The target is a DUF2911 domain-containing protein, possibly just one domain of it. Its site consists mostly of strands and loops, with hydrophobic side chains alongside polar and charged ones.

Target sequence: MKTFRYHFTVAACALLCMAQGAFAQNLKLPAPSPTQTVKQDFALSSVEVNYSRPLVKGRKIMGDLVPYGKVWRTGANNATTITFGDDVKFGGKDVKAGKYGLLTIPGQSEWTVILTKDLDVTSPAAYKPENDVVRISVSPVDLPVDIESFMIMFDQVRSTSMNMMLLWERTGVPVEITADIDGKVMNQIDEAMKGEKKPYFAAASYYLENGKDLKQALAWADAATKENPKAFYIFYLKARIQAKAGDKKGAKATALQSIELSKEAKNDDYVALNNKLIATLD

Starting minibinder, 94 residues: GVTIDKDYIKSFMPKLNEEEKKELAEEFLNDKNARAFAEKLLSEPGVKLLGILVMKTTNSATGEVTISFIYFYEKNGELKIVSMSKEELEELAQ

This is the structural model for those sequences.
Amino acid sequence: MKTFRYHFTVAACALLCMAQGAFAQNLKLPAPSPTQTVKQDFALSSVEVNYSRPLVKGRKIMGDLVPYGKVWRTGANNATTITFGDDVKFGGKDVKAGKYGLLTIPGQSEWTVILTKDLDVTSPAAYKPENDVVRISVSPVDLPVDIESFMIMFDQVRSTSMNMMLLWERTGVPVEITADIDGKVMNQIDEAMKGEKKPYFAAASYYLENGKDLKQALAWADAATKENPKAFYIFYLKARIQAKAGDKKGAKATALQSIELSKEAKNDDYVALNNKLIATLD
Amino acid sequence: GVTIDKDYIKSFMPKLNEEEKKELAEEFLNDKNARAFAEKLLSEPGVKLLGILVMKTTNSATGEVTISFIYFYEKNGELKIVSMSKEELEELAQ
């Protein structure tokens, strides 16, 4: 053999021939139902699903391979798990942050979707209803295509709402997930404002975007401009707060300051944003 | 080409009754931006539009009802699933 790689392979082959049983025991093949982890940033943390993805393989799934009326591991191999980083409403029901088993009971017109404290249910015989945390009923939707590989995905992702979609064959099962983070964010702001380094810009931004006291938002935005007197984006925030509070004159003056600073920074995007804001004031 | 009409949209809803089919089909057909996105997909090289699912979702906390359109298509042989709200479609059209 002509190369050290080729001769090395031949030598390793001879050694493996003597350990042929051990080599065969170490055979690595692709998994028939590979595992996937899906992590979605959501609210103040994330939602993470771990599951294995079986194929249709020309079989009838719903009502056959996956019987109606019997609990299903909602995947393959190990149990499907879902981990919430924050407290959520899952299908409108309260669920504390934590890790849960995800189970379903398929039906022709209604599916039951279950979160359980059990993290290892893989058959109907192992299912213990007393460990259910929530049960929701979901009307399945007909898909316009066949989904060959079972899929769990997140859809319509917003800061505090999204849909979890279970998709397989021609069946889709949507589950709404929502979170209420306002109390936690307000507590964080209150505590941060007791500290030395006050997050004026972020706190003012949150107040503006979430319908909080605009007088307080303005005071914090003003303090932020004094800490960073060249920060065009802070002046833009202050102008937006002034505009929402009905101070059109102040908003225009502050937006013009933001434009000057934006031009000095060669930031054409903020020049355009401020001009759009000014156009709304007259 | 494919004509995106009431019968086309209803063809994706075989298990719904006629009133439900009509309601959801009208949601799509009355949204010019939803139709325009479907027509964009139909005109795009290497794209085959496979179907459109119309979803009506109620936020359980607020009672707010939203409509979204889920487009299933192939692009260069690969399945794509794109969900668009009315708001997202309006922004895209600007």

Each design modifies the baseline, the best sequence so far. All structures and outcomes are computed predictions, with no experimental confirmation. Residues belong to the binder unless marked as the target's.

## Design 1: position 12

With asparagine in place of Phe12, predicted affinity improves over the starting baseline. In the first helix, phenylalanine rests on target Pro144, whereas the smaller, polar asparagine meets target Val141 and Asp142. Lys10 takes up the proline contact and Phe72 reaches target Ile147, so the benefit may be indirect. The substitution is kept.

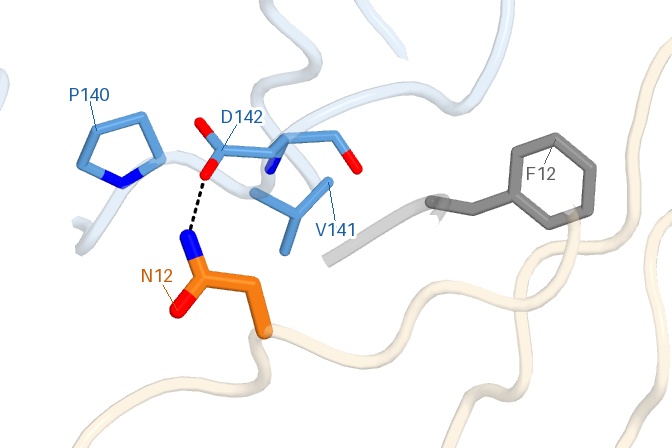
Asparagine (orange) in place of Phe12 (gray), with target Pro140, Val141 and Asp142 (blue). Dashes in these pictures mark polar contacts in a single prediction; the text counts only contacts that most of the models share.

## Design 2: positions 10 and 12

With tyrosine in place of Lys10 and leucine in place of Asn12, the binder is expected to bind tighter. Both helix positions give up their contacts, leaving Leu12 just grazing target Pro144. However, Pro14 settles against target Asp142, Leu143 and Pro144, which may explain the gain. Both substitutions carry forward, their separate effects unknown.

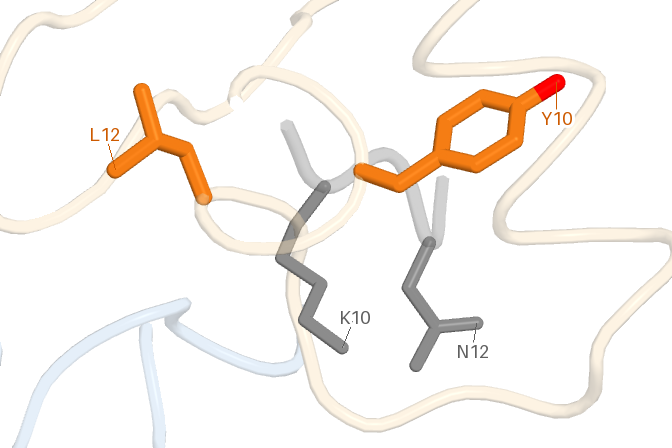
Tyrosine in place of Lys10 and leucine in place of Asn12.

## Design 3: position 14

The variant with tryptophan in place of Pro14 is predicted to perform far worse than the baseline. This loop position leaves target residues 142 to 144 for target Arg170. The compact proline ring probably fits the target loop in a way the bulky indole cannot.

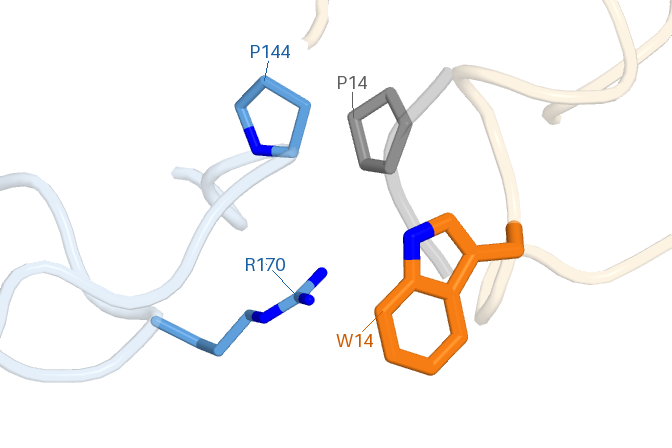
Tryptophan in place of Pro14, with target Pro144 and Arg170.

## Design 4: position 13

If proline stands in place of Met13, binding is expected to be poorer. The loop methionine only brushes target Pro144, and proline makes no stable contact. The binder shifts and Pro14 loses its three partners, perhaps because a second proline overconstrains the backbone.

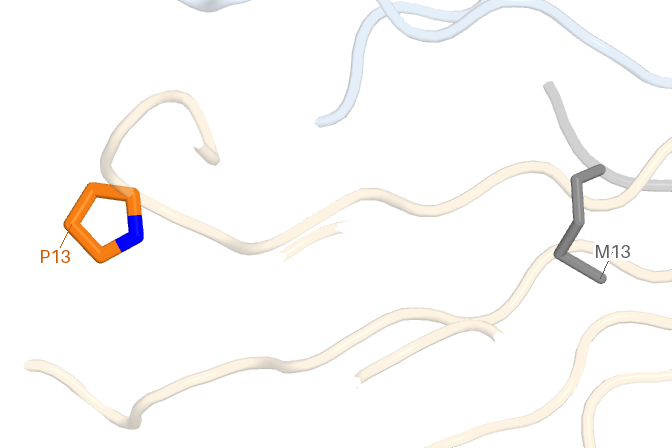
Proline in place of Met13.

## Design 5: positions 52 and 81

With valine in place of Ile52 and serine in place of Ile81, computed affinity declines sharply. In the first strand, either residue at 52 merely grazes target Pro144. In the third, Ile81 lies against target Met151 and Met153, while serine scarcely reaches the latter. Lost hydrophobic packing is a plausible cause, though neither substitution is tested alone.

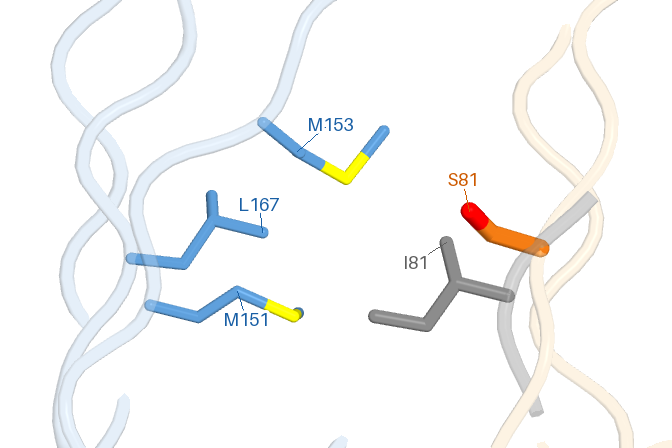
Serine in place of Ile81, with target Met151, Met153 and Leu167.

## Design 6: positions 15 and 58

With leucine in place of Lys15 and serine in place of Thr58, the binder is predicted to bind much more loosely. Leucine removes a loop charge near the similarly positive target Arg170, and strand position 58 still only skims target Glu176. Any electrostatic relief seems outweighed: Pro14 loses its packing, and Glu20 approaches the similarly negative target Asp142.

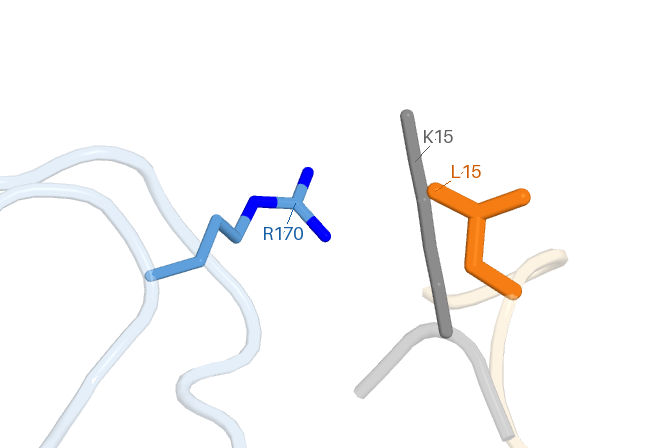
Leucine in place of Lys15, with target Arg170.

## Design 7: positions 68 and 87

The variant with tyrosine in place of Ser68 and tryptophan in place of Glu87 is modelled as worse than the baseline. On the second strand, tyrosine keeps the contact with target Gln156 and adds a hydrogen bond to target Asn163. Helix position 87 has no lasting contact either way. Pro14 again loses its packing, which may cost more than the new bond returns.

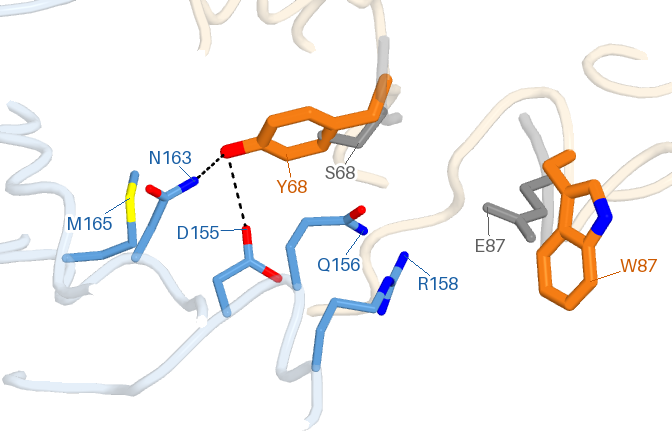
Tyrosine in place of Ser68 and tryptophan in place of Glu87, with target Gln156, Arg158 and Asn163.

## Design 8: positions 52 and 79

If threonine goes in place of Ile52 and phenylalanine in place of Leu79, predicted binding is poorer. Position 52 stays marginal. On the third strand, phenylalanine lies against target Val145 and Ile147, where leucine hardly reaches the latter. Nearby Ile81 loses target Met153, however, so one hydrophobic contact may come at another's expense.

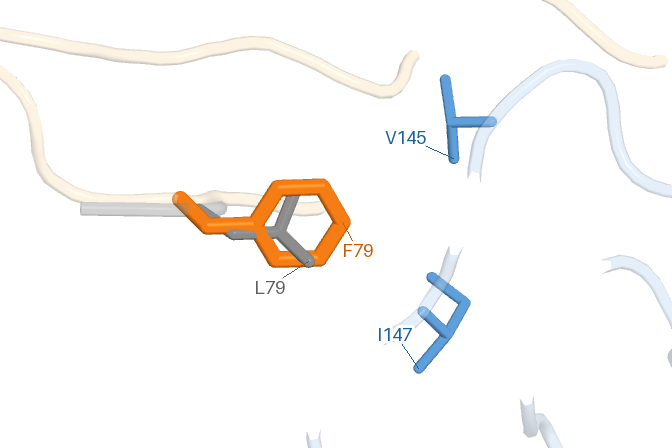
Phenylalanine in place of Leu79, with target Val145 and Ile147.

## Design 9: positions 84 and 88

With histidine in place of Met84 and aspartate in place of Glu88, computed affinity improves. In the baseline both residues only brush target Gln156, as histidine still does. Aspartate, in the fourth helix, forms a salt bridge with target Arg158, and Ser83 regains a backbone hydrogen bond to target Gln156. These polar pairings plausibly explain the joint gain. Both substitutions enter the baseline.

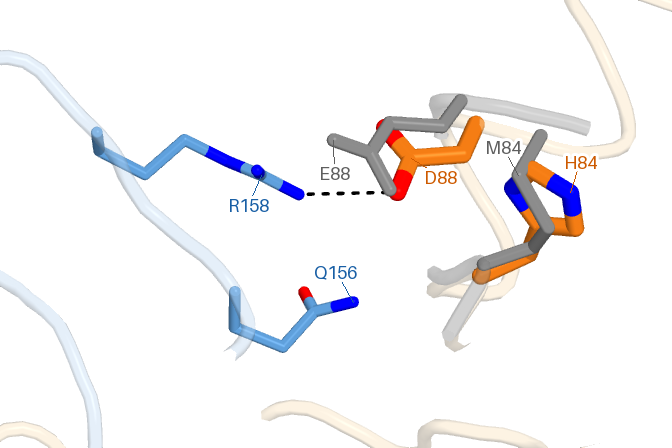
Histidine in place of Met84 and aspartate in place of Glu88, with target Gln156 and Arg158.

## Design 10: positions 12 and 60

With tyrosine in place of Leu12 and arginine in place of Ser60, the binder is expected to bind far more loosely. Tyrosine reaches target Val141 and Pro174, while Pro14 and Leu53 come off target Pro144. Arginine trades the loop serine's hydrogen bonds with target Glu176 for bonding to the backbone of target Gly91. Either disturbance could be responsible.

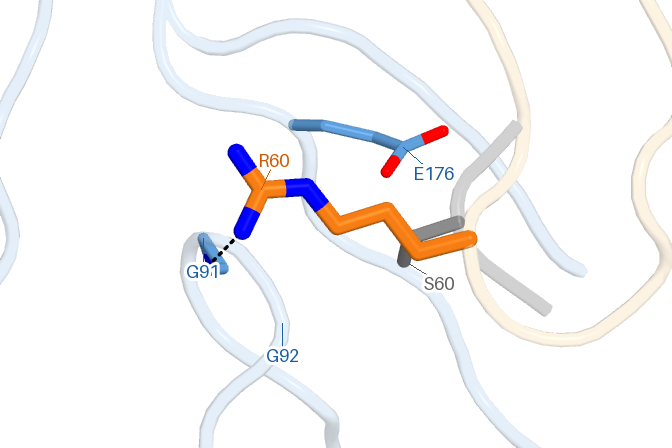
Arginine in place of Ser60, with target Gly91, Gly92 and Glu176.

## Design 11: positions 59 and 70

The variant with glutamate in place of Asn59 and valine in place of Ile70 is predicted to underperform the baseline. At strand position 59, a neutral amide becomes a negative charge near target Glu176, suggesting repulsion. The shorter valine gives up light contacts with target Asp155 and Met165, and Phe72 leaves target Ile147.

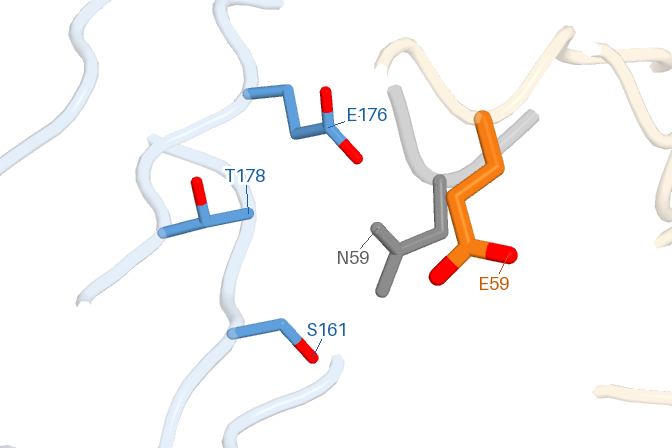
Glutamate in place of Asn59, with target Ser161, Glu176 and Thr178.

## Design 12: positions 50 and 68

If valine stands in place of Leu50 and aspartate in place of Ser68, binding is expected to be much poorer. Valine meets target Val145 more fully than leucine, and aspartate still touches target Gln156, so these strand contacts do not explain the drop. It may matter that Leu53 loses target Pro144 and Phe72 loses target Ile147.

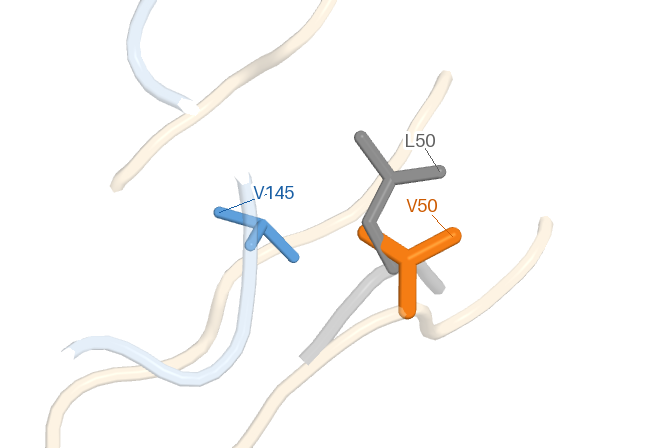
Valine in place of Leu50, with target Val145.

## Design 13: position 60

With asparagine in place of Ser60, modelled affinity falls steeply. Serine's backbone and side-chain hydrogen bonds to target Glu176 disappear, and asparagine only skims that residue and target Gly91 and Gly92. Polarity alone seems insufficient: the geometry probably suits a small hydroxyl side chain.

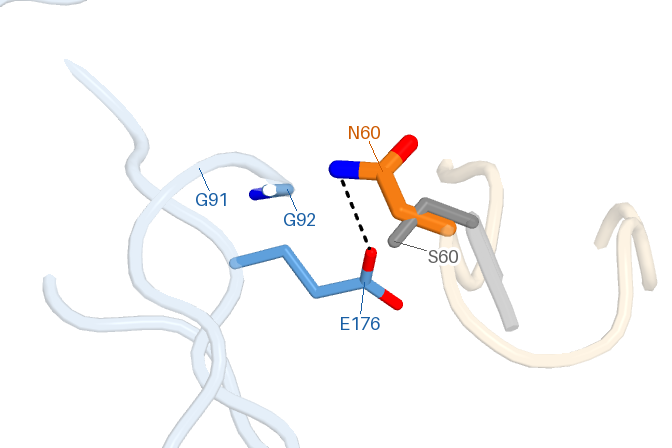
Asparagine in place of Ser60, with target Gly91, Gly92 and Glu176.

## Design 14: position 94

With phenylalanine in place of Gln94, the binder is predicted to hold much more loosely. The terminal glutamine hydrogen-bonds to target Lys276. The phenyl ring cannot, and rests on target Leu273 instead. Pro14 and Leu53 also lose target Pro144, so the cost may extend beyond the missing bond.

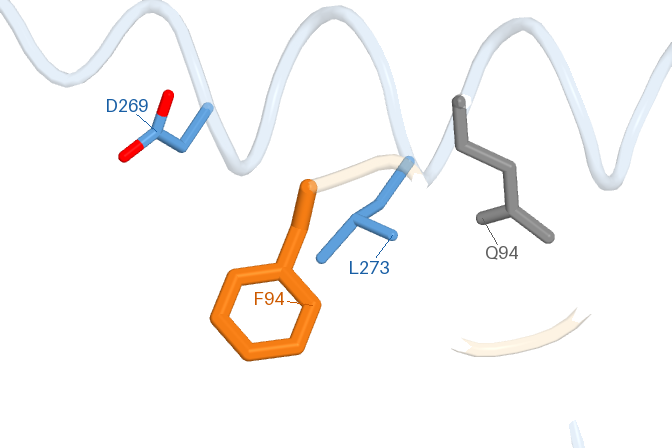
Phenylalanine in place of Gln94, with target Asp269 and Leu273.

## Design 15: position 12

The variant with valine in place of Leu12 is computed to perform far worse than the baseline. Valine exchanges a glancing contact with target Pro144 for packing against target Val141. Asparagine also meets that residue in design 1, so the likelier problem is that Pro14 loses target Asp142 and Pro144, and Leu53 loses the latter too.

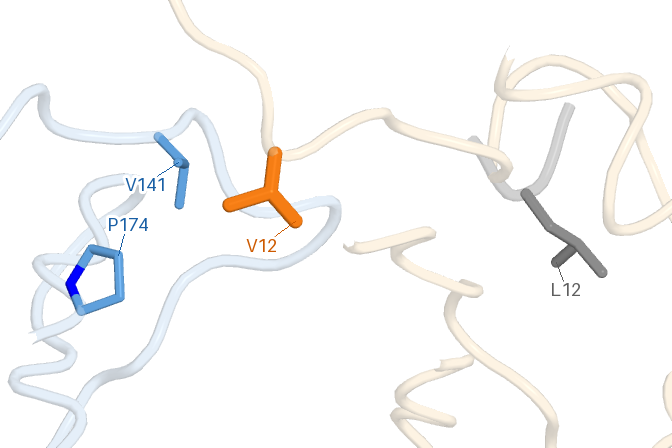
Valine in place of Leu12, with target Val141 and Pro174.

## Design 16: positions 60 and 88

If glutamate goes in place of both Ser60 and Asp88, predicted binding is far poorer. Glu88 preserves the salt bridge to target Arg158, but Glu60 has no stable partner and the binder shifts. Losing the bonds to target Glu176 is the probable cause, consistent with design 13, though position 88 may contribute.

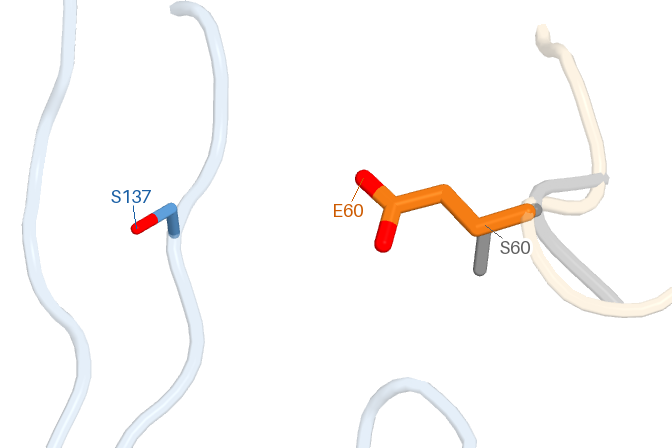
Glutamate in place of Ser60, with target Ser137.

## What the target wants

The best overall is design 9, predicted to bind far better than the start. It carries Tyr10, Leu12, His84 and Asp88.

Final sequence: GVTIDKDYIYSLMPKLNEEEKKELAEEFLNDKNARAFAEKLLSEPGVKLLGILVMKTTNSATGEVTISFIYFYEKNGELKIVSHSKEDLEELAQ

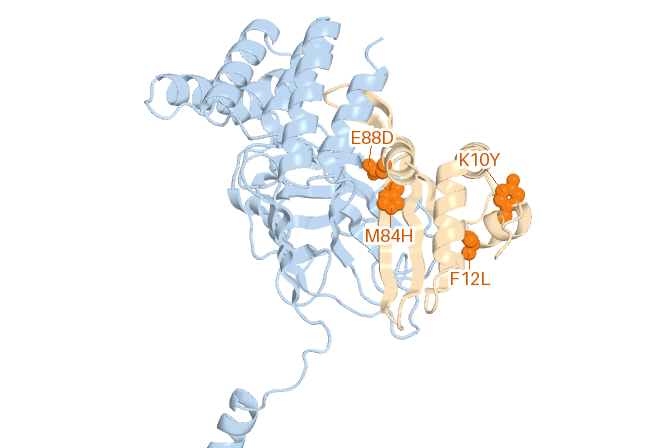
The final complex, with the target pale blue, the binder pale orange and side chains that differ from the start as orange spheres.

The predictions favor compact proline at 14 against target residues 142 to 144, with leucine rather than valine at 12. Hydrophobic strand residues supply further packing: Leu53 on target Pro144, Met55 on target Met165 and Pro174, Phe72 on target Pro144, Val145 and Ile147, and Ile81 on target Met151 and Met153.

At the polar positions, they favor serine at 60 for target Glu176, an acidic residue at 88 for target Arg158, and glutamine at 94 for target Lys276. Ser68 sits against target Gln156, and Ser83, never varied, hydrogen-bonds to target Asp155 and Gln156.

They disfavor tryptophan at 14, proline at 13 and larger residues at 60. Paired substitutions also suggest avoiding a small polar residue at 81 and negative charge beside target Glu176. Across these predictions, a new contact tends not to pay when it comes with lost packing around target Pro144.